# Two helices against a Kre9/Knh1-like domain: an interface studied by replacement

## The target and its site

The target was a yeast cell wall synthesis Kre9/Knh1-like N-terminal domain-containing protein from Polyporales, an order of fungi. The sequence used may be only one domain of it.

Target sequence: MRSVAALLTFAVSAFAYSVTEPSNPTVWTNGDSTEVVSWTKVVTDPANFTIVLVNQHVDPPTQQVLATLVDGSMGSVAVIAPRAVAGQRYQVNLVQDAQHLDSILAQSGEFTITN

The binder was a minibinder of 72 residues, and two of its helices faced the target.

Starting binder sequence: DEEEALAIVEATVEILADNVEYYKERGFTPKKRRALIRFFRAQAESFRRAGMSPRALRRFAELFAELMRELQ

Backbone model:
């Protein structure tokens, strides 16, 4: 049965950017100077991305660019701590570029921003 | 292309500019100043590794220097 072998081959090549920080237990504090964003990548991922802080669970939904044209091979970057309304269910998106914020390469787990 | 590179520089400077205005209102500390410098250096290195032209990199440095002078 060739279909099983094809599925395994496709699954191996399906690895992609994964945000490792922030994650569900992460808490960002509005008083901090910087926060850290970290990720893993595979060789077939795009070389660069833009980092966007989002919250689709408030009205109106929010989005805020934290860094542009980030080199994915760096594995992590310190961003300026955003000015955000304290709340839950924030996420970080790695997006293809600042002009296409819906072209999401990876999305973090939900996390909290506090005062 | 160069036009896209300059747009990226301007978007990044806008992030920095928002923080400069916030700090001017709430008090600027050496820790906050170092954070801005660290962010600038990290972004400049990322731009360089991505192949951004020397002209766009100089524009980024010029705009950053202007912002840092506003904190004087």
């Amino acid at each position: 049965m060739r279909s099983v072998a094809a599925l395994l081959t496709f699954a191996v090549s399906a690895f992609a950017y994964s945000v490792t920080e922030p994650s569900n237990p992460t808490v960002w504090t509005n008083g901090d100077s910087t926060e850290v964003v970290s990720w893993t990548k595979v060789v077939t991922d795009p070389a660069n991305f833009t980092i966007v802080l989002v919250n689709q669970h408030v009205d109106p939904p929010t989005q805020q660019v934290l860094a542009t044209l980030v080199d994915g091979s760096m594995g992590s970057v310190a961003v300026i701590a955003p000015r955000a309304v304290a709340g839950q269910r924030y996420q970080v998106n790695l997006v293809q570029d600042a002009q296409h914020l819906d072209s999401i390469l990876a999305q973090s787990g939900e996390f909290t921003i506090t005062n | 292309d160069e036009e896209e590179a300059l747009a990226i520089v301007e978007a990044t400077v806008e992030i920095l500019a928002d923080n400069v205005e916030y700090y001017k209102e709430r008090g600027f500390t050496p820790k906050k100043r170092r954070a801005l410098i660290r962010f600038f250096r990290a972004q400049a290195e990322s731009f360089r590794r991505a192949g951004m032209s020397p002209r766009a990199l100089r524009r980024f440095a010029e705009l950053f220097a202007e912002l840092m002078r506003e904190l004087q």

Every structure and every binding effect described here was computed; none was measured at the bench.

The site on the target combined two kinds of surface. Strand residues Val65, Leu66, Ala67, Val77, Ala78 and Val79 formed a greasy floor, continued by Leu69 and Ile80 in the neighbouring loops. Around it lay polar and charged residues: Asn30 and Asp32 in one loop, Asp71 in another, then Arg83, and Gln99 in a further loop. Helix 1 of the binder crossed this surface with Ile8, Thr12, Ile15, Asn19 and Tyr22, and helix 2 with residues from Lys31 to Ala50.

Each variant was built on the running best, the most favorable design so far, and its replacements were kept only if the prediction improved.

## The Leu69 end of the interface

The first variant carried p.Ile8Val, in helix 1. Ile8 packed against the target's Leu69. Predicted affinity of the binder for the target following p.Ile8Val, with the starting design as reference, was maintained, so the start remained the running best. Val8 still packed on Leu69, although Phe39 of the binder lost its contact with Ala67. Probably either greasy side chain was enough here.

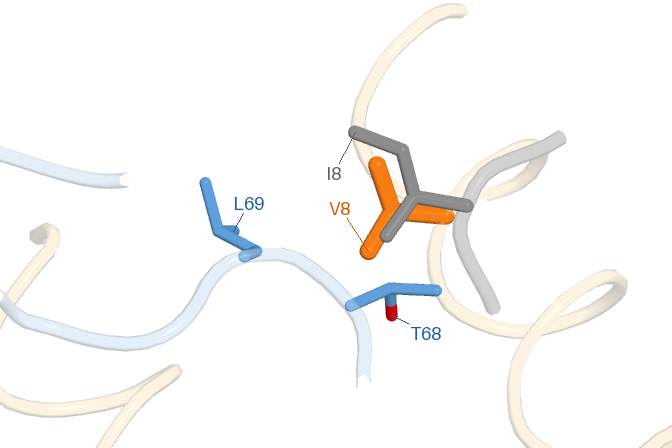
Close-up of p.Ile8Val beside Thr68 and Leu69, with the old side chain in gray, the new one in orange and the target's residues in blue. Only one of the repeated predictions is pictured each time, with dashes for its possible hydrogen bonds; the text goes by what most predictions agree on, which may be fewer bonds.

The next variant combined three replacements in helix 2: p.Ala42Gln, p.Gln43Glu and p.Ala50Asn. Ala42 only grazed Val77, the side chain of Gln43 hydrogen-bonded to the backbone of Thr68, and Ala50 packed on Leu69. What the trio did, basically, was boost predicted binding, and it became the running best. Gln42 now packed on Val77 and hydrogen-bonded to the backbone of Ala78, Glu43 kept the bond to Thr68, and Asn50 hydrogen-bonded to Asn48 while still touching Leu69. The added polar contacts may explain the gain, but the three cannot be ranked from this variant.

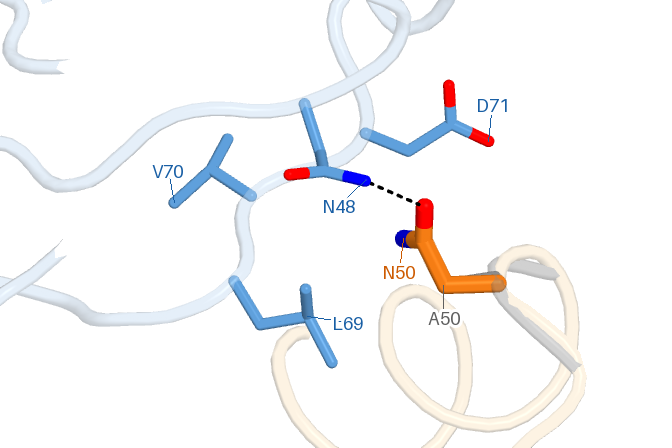
Close-up of p.Ala50Asn with the target's Asn48, Leu69, Val70 and Asp71.

Then came p.Arg49Lys. Arg49 of helix 2 formed a salt bridge with the target's Asp71 and a hydrogen bond with Ser73. With p.Arg49Lys, the binder was predicted to hold the target far less firmly, and the running best stood. The binder settled in a different pose, in which Lys49 had no lasting contact with the target. Lysine keeps the positive charge but has fewer groups for hydrogen bonding, which may be why it could not replace arginine.

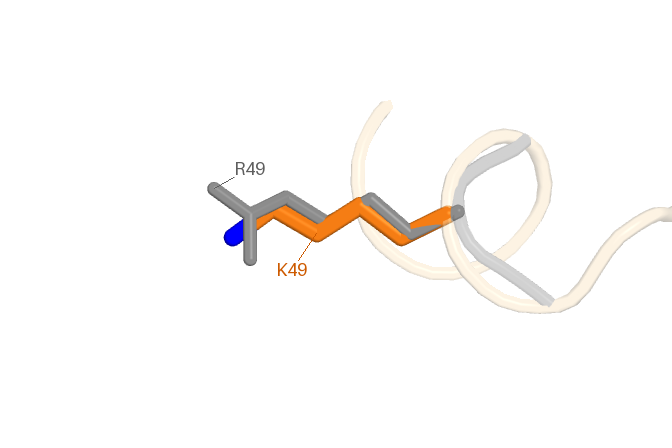
Close-up of p.Arg49Lys, with the old binder laid onto the new pose and no target residue near enough to be drawn.

## Along helix 2, from Asp32 to Asn48

The next variant changed three helix 2 residues: p.Lys32Arg, p.Gln42Ser and p.Phe47Trp. Lys32 hydrogen-bonded to the backbone of Asp32, Gln42 packed on Val77 and bonded to the backbone of Ala78, and Phe47 packed on Leu69. Predicted affinity following these replacements, with the running best as reference, decreased greatly, and none was kept. The model gave no reliable placement, so there were no new contacts to read. Serine's shorter reach or tryptophan's greater bulk could be to blame, but this variant could not separate them.

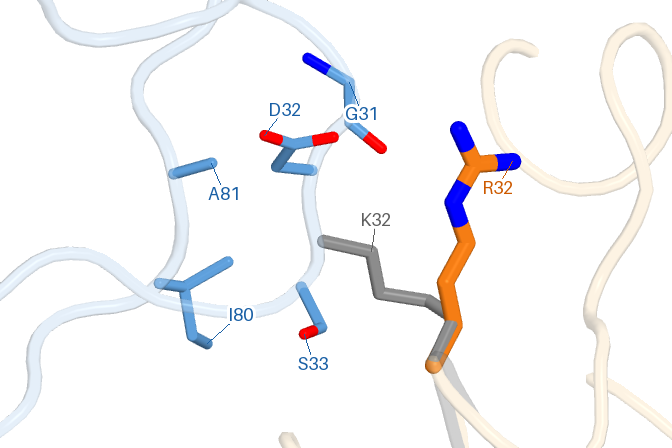
Close-up of p.Lys32Arg, laid onto the earlier design's pose, near Gly31, Asp32, Ser33, Ile80 and Ala81.

Another trio followed: p.Asn19Phe in helix 1, with p.Lys32Phe and p.Ser46Asp in helix 2. Asn19 packed on Ile80, Lys32 bonded to the backbone of Asp32, and Ser46 hydrogen-bonded to the backbones of Leu69 and Asp71. What this trio did, basically, was reduce predicted binding by a wide margin, and the running best was unchanged. Again no dependable pose emerged. One plausible contributor is Asp46, which would bring a negative charge close to the target's Asp71, but the three changes were not tested apart.

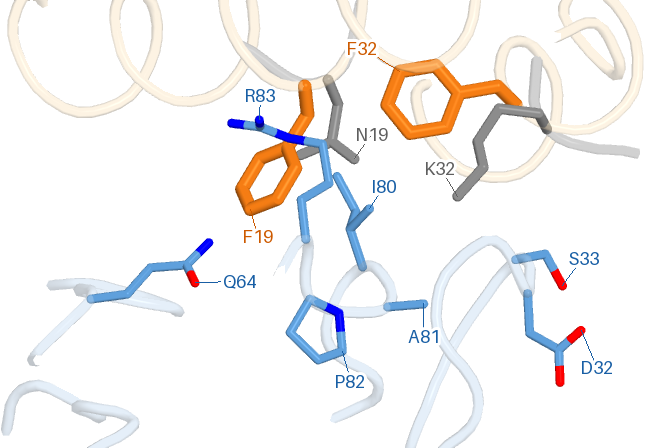
Close-up of p.Lys32Phe and p.Asn19Phe, laid onto the earlier design's pose, near Asp32, Ser33, Ile80, Pro82 and Arg83.

Position 50 was then changed alone, by p.Asn50His. Asn50 hydrogen-bonded to Asn48 and packed on both Asn48 and Leu69. With p.Asn50His, the binder held the target less firmly in the prediction, so asparagine stayed. His50 kept all of those contacts and added packing on Asp71, so the contacts do not explain the loss. The larger ring may simply fit less well.

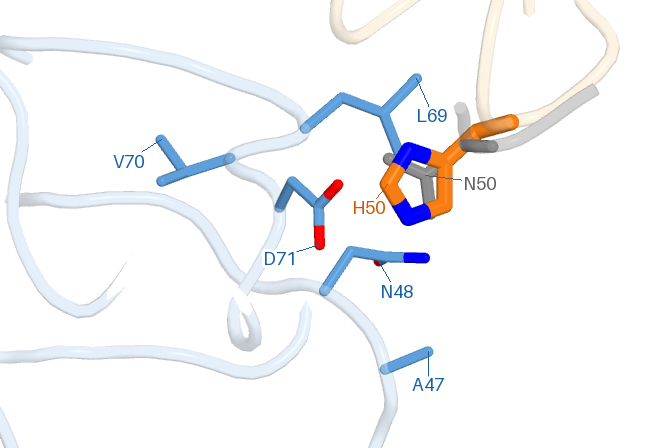
Close-up of p.Asn50His with the target's Asn48, Leu69 and Asp71, and with Ala47 and Val70 nearby.

The same asparagine was next replaced by p.Asn50Gly. Predicted affinity following p.Asn50Gly, with the running best as reference, decreased greatly, and the design was not changed. The model could not place this variant with confidence. Glycine has no side chain with which to reach Asn48 or cover Leu69, and that is the likely reason.

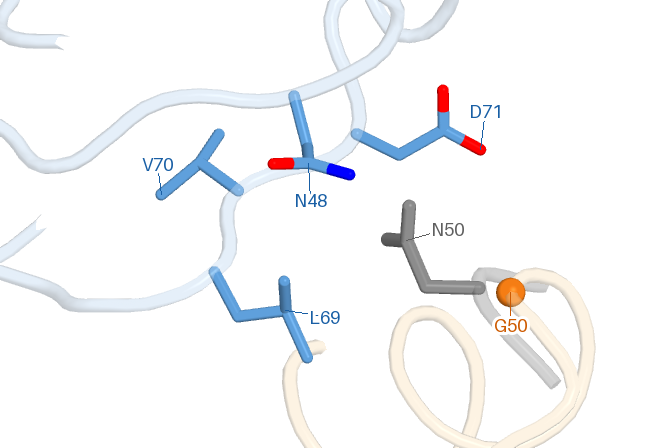
Close-up of p.Asn50Gly, laid onto the earlier design's pose, with Asn48, Leu69, Val70 and Asp71.

## Helix 1 and the loop at Gly31 and Asp32

Position 32 was revisited with p.Lys32Arg alone. Lys32 of the binder hydrogen-bonded to the backbone of the target's Asp32. What p.Lys32Arg did, basically, was boost predicted binding, and Arg32 joined the running best. It bonded to the backbone of Gly31 instead. Nearby, Asn19 gained a hydrogen bond to Arg83, Tyr22 packed on Gly31, and Lys31 formed a salt bridge with Asp32, while Leu36 lost its packing on Ile80. Arginine's broader charged group probably suits this acidic loop. The result also suggests that the earlier trio containing this replacement failed because of its other members.

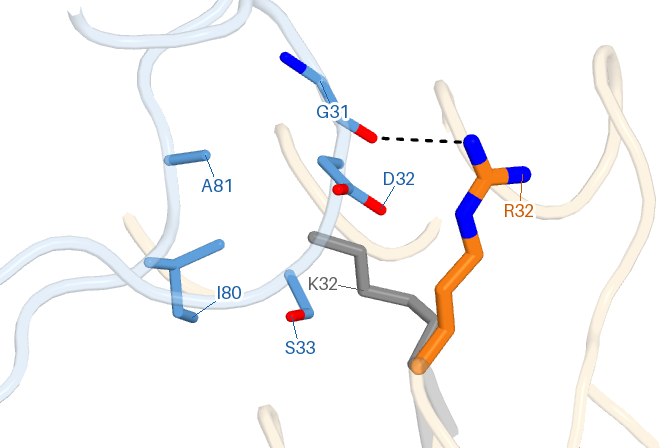
Close-up of p.Lys32Arg with the target's Gly31, Asp32, Ser33, Ile80 and Ala81.

In helix 1, the next replacement was p.Thr12Leu. Thr12 made a hydrogen bond to the target's Thr68. With p.Thr12Leu, the binder was expected to hold the target far less firmly, and threonine was retained. Leu12 packed on Val65 and Thr68, but in a different pose. Leucine's side chain cannot form a hydrogen bond, and the extra greasy contact apparently did not make up for that.

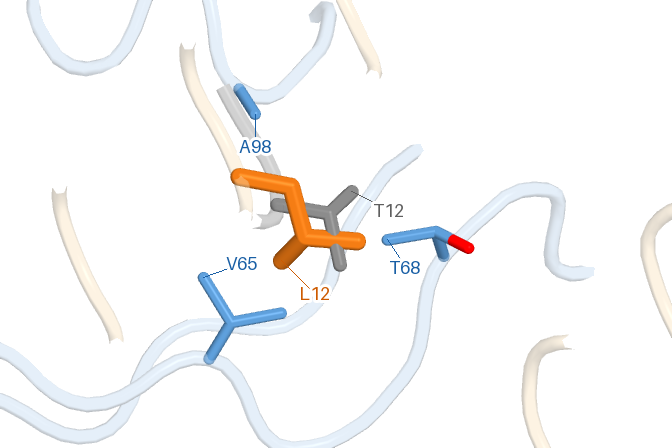
Close-up of p.Thr12Leu, with the old binder laid onto the new pose, near Val65, Thr68 and Ala98.

Next came p.Asn19Tyr. Asn19 packed on Ile80 and Arg83 and hydrogen-bonded to Arg83. Predicted affinity following p.Asn19Tyr, with the running best as reference, decreased, and the change was dropped. Tyr19 touched only Ile80. Elsewhere Tyr22 lost Gly31, Lys31 lost its salt bridge with Asp32, and Arg38 lost its packing on Ala78. The bulky ring may have disturbed its neighbours.

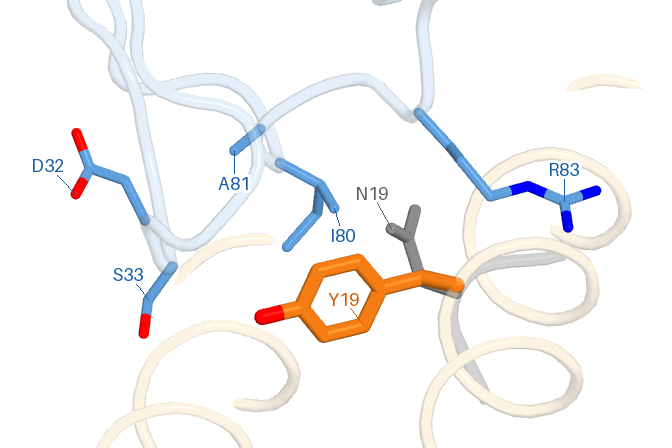
Close-up of p.Asn19Tyr with the target's Asp32, Ser33, Ile80, Ala81 and Arg83.

A further trio joined p.Leu6Arg and p.Ala11Glu in helix 1 with p.Asn50Ser in helix 2. Leu6 had no steady contact with the target, Ala11 brushed Thr68, and Asn50 held Asn48 and Leu69 as before. What this trio did, basically, was reduce predicted binding severely, so the running best was kept. No trustworthy pose resulted. The shorter serine may have given up the contact with Asn48, but the other two changes could not be excluded.

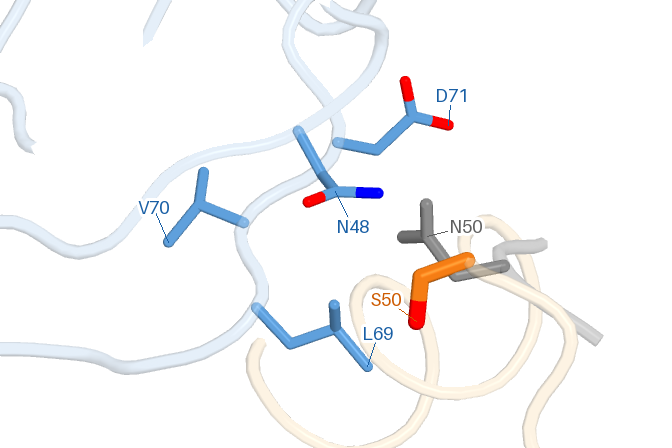
Close-up of p.Asn50Ser, laid onto the earlier design's pose, with Asn48, Leu69, Val70 and Asp71.

The next replacement was p.Tyr22Glu, near the end of helix 1. Tyr22 packed on the target's Gly31 and Arg83. With p.Tyr22Glu, the binder held the target far less firmly by prediction, and tyrosine stayed. The new complex could not be modelled reliably. Glutamate might have been expected to attract Arg83, but it lacks the broad aromatic surface that tyrosine offered, and this probably mattered more.

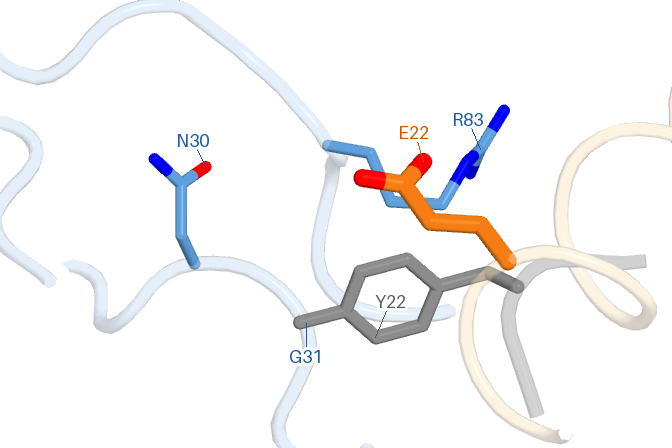
Close-up of p.Tyr22Glu, laid onto the earlier design's pose, with Asn30, Gly31 and Arg83.

## The strand floor and the Ile80 to Arg83 edge

Three helix 2 residues changed together next: p.Arg32Lys, p.Phe39Leu and p.Phe47Asn. Arg32 bonded to the backbone of Gly31, Phe39 packed on Ala67, Val79 and Ile80, and Phe47 packed on Leu69. Predicted affinity following these replacements, with the running best as reference, decreased greatly, and all three were set aside. The model found no convincing pose. Lysine at position 32 had been workable in an earlier running best, so the loss of aromatic surface at 39, at 47 or at both is the likelier cause.

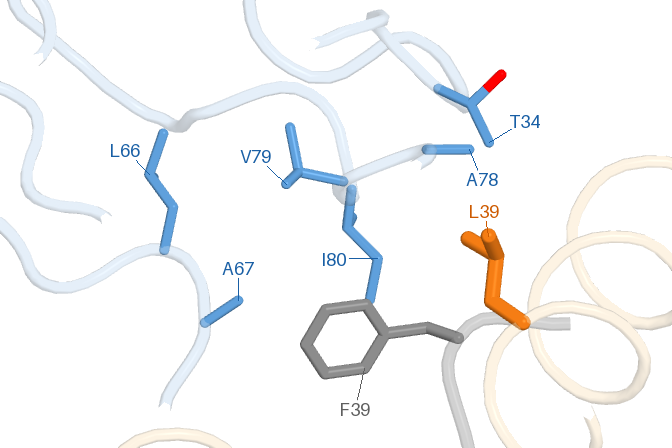
Close-up of p.Phe39Leu, laid onto the earlier design's pose, with Leu66, Ala67, Val79 and Ile80 among the target residues.

The design was then given p.Asn19Ile. Asn19 still packed on Ile80 and Arg83 and hydrogen-bonded to Arg83. What p.Asn19Ile did, basically, was boost predicted binding, and Ile19 entered the running best. It packed on Ile80 and Pro82. Ile15 gained Ala67, Tyr22 gained Pro82, and Glu25 formed a salt bridge with Arg83, while Asp18 and Lys31 gave up theirs with Arg83 and Asp32. A compact greasy side chain probably matches this greasy edge better than a polar one.

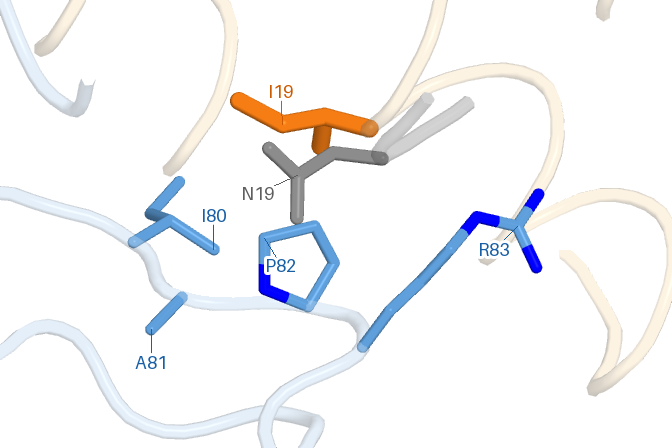
Close-up of p.Asn19Ile with the target's Ile80, Ala81, Pro82 and Arg83.

## The Gln99 loop

Attention moved to the start of helix 1 with p.Ala7Arg. Ala7 made no steady contact with the target. With p.Ala7Arg, the binder was predicted to hold the target just as firmly, and alanine remained in the running best. Arg7 merely skimmed Gln99, which may be why so little changed, though Asp18 regained a salt bridge with Arg83.

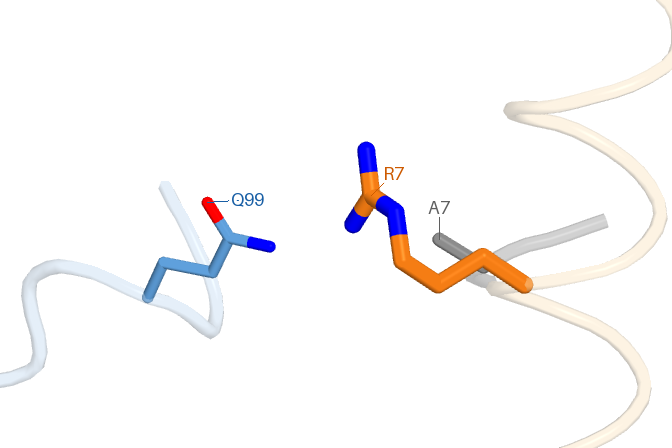
Close-up of p.Ala7Arg beside the target's Gln99.

The same replacement returned with two others in helix 1: p.Ala7Arg, p.Ala11Glu and p.Asp18Asn. Ala7 had no steady contact, Ala11 brushed Thr68, and Asp18 lightly touched Pro82 and Arg83. Predicted affinity following these replacements, with the running best as reference, increased, and all three were carried forward. Glu11 hydrogen-bonded to Gln99, while Arg7 and Asn18 made only light contacts. Since p.Ala7Arg alone had changed little, the gain probably came from p.Ala11Glu, p.Asp18Asn or the combination. The new hydrogen bond is one possible source.

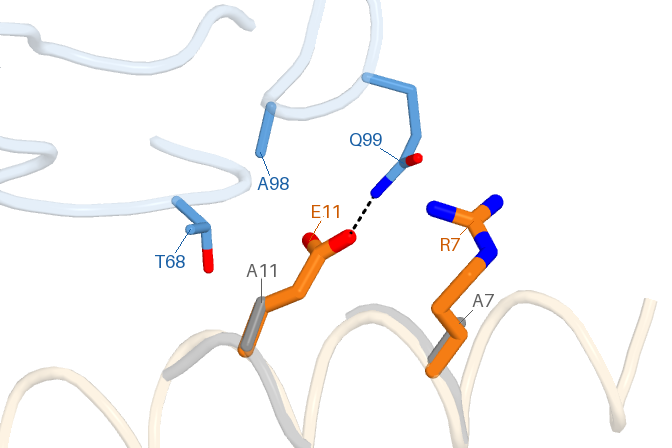
Close-up of p.Ala11Glu and p.Ala7Arg with the target's Thr68, Ala98 and Gln99.

## Asn48 and Leu69 once more

Position 50 was examined again, now with p.Asn50Ser alone. Asn50 still hydrogen-bonded to Asn48 and packed on Asn48 and Leu69. What p.Asn50Ser did, basically, was reduce predicted binding by a large amount, and asparagine was kept. No pose could be trusted. Serine is polar too, but it is shorter and may not reach Asn48.

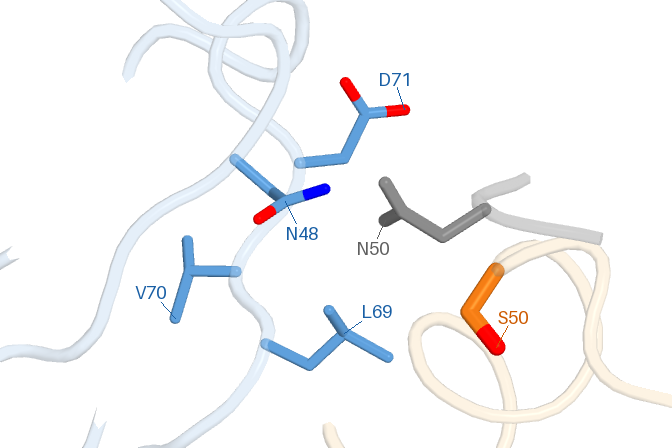
Close-up of p.Asn50Ser, laid onto the earlier design's pose, with the target's Asn48, Leu69, Val70 and Asp71.

Close by in helix 2, the replacement was p.Phe47Tyr. Phe47 packed on Leu69. With p.Phe47Tyr, the binder held the target much less firmly in the prediction, and phenylalanine stayed. The model again offered no dependable pose. The two side chains differ by a single hydroxyl, so a polar group was probably unwelcome against Leu69.

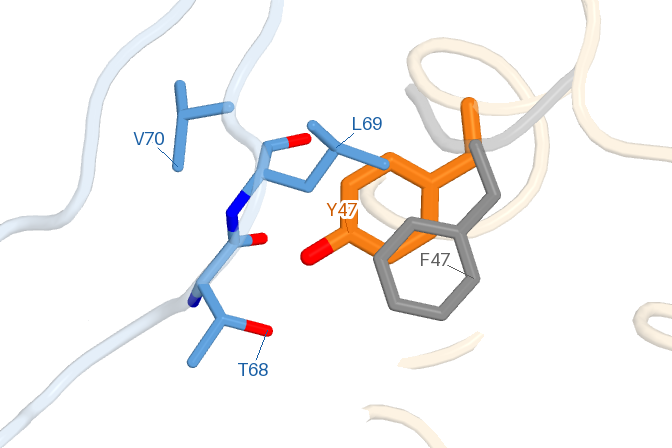
Close-up of p.Phe47Tyr, laid onto the earlier design's pose, with Thr68, Leu69 and Val70.

## The complete interface

The overall best was therefore the design that had gained p.Ala7Arg, p.Ala11Glu and p.Asp18Asn on top of the earlier accepted replacements. It was predicted to bind far better than the start, and its modelled interface was confident.

Final binder sequence: DEEEALRIVEETVEILANIVEYYKERGFTPKRRRALIRFFRQEAESFRRNGMSPRALRRFAELFAELMRELQ

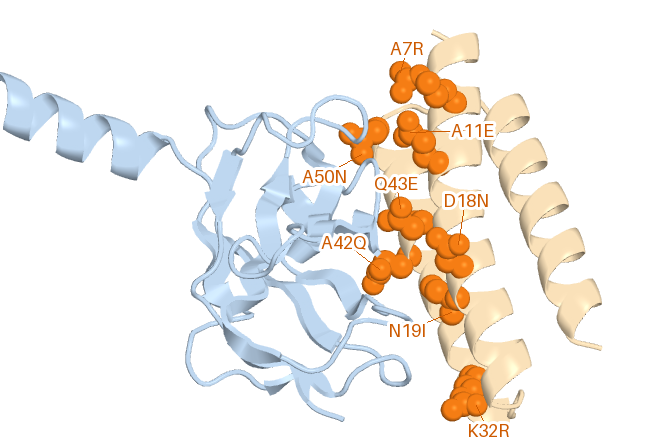
The whole final complex, with the target in pale blue, the binder in pale orange and the side chains that differ from the start as orange spheres.

## What this target wants from a binder

The predictions favored greasy side chains over the floor of the site. Position 8 accepted isoleucine or valine against Leu69. Position 47 needed phenylalanine: tyrosine alone was heavily penalized, and tryptophan and asparagine appeared only in failed combinations. Phe39 also seemed worth keeping, though it was never tested alone. At position 19, facing Ile80 and Pro82, isoleucine did better than asparagine, which did better than tyrosine; phenylalanine failed only in company.

Around that floor, the predictions favored specific polar partners. Arg49 paired with Asp71 and Ser73, and lysine was no substitute. Arg32 suited the acidic loop better than lysine. Thr12 served Thr68, and Asn50 served Asn48, where histidine, glycine and serine all did worse. Tyr22 covered Gly31, Pro82 and Arg83, a role glutamate did not fill.

Other advice is less certain. Gln42, Glu43 and Asn50 arrived together, as did Arg7, Glu11 and Asn18, so their separate shares are unknown, although Arg7 alone did little. Ser46 bonded to the backbones of Leu69 and Asp71, and aspartate there failed only within a trio.

The predictions advise against trimming Asn50, adding polarity at position 47, or giving up the hydrogen bond at position 12 for greasy contact.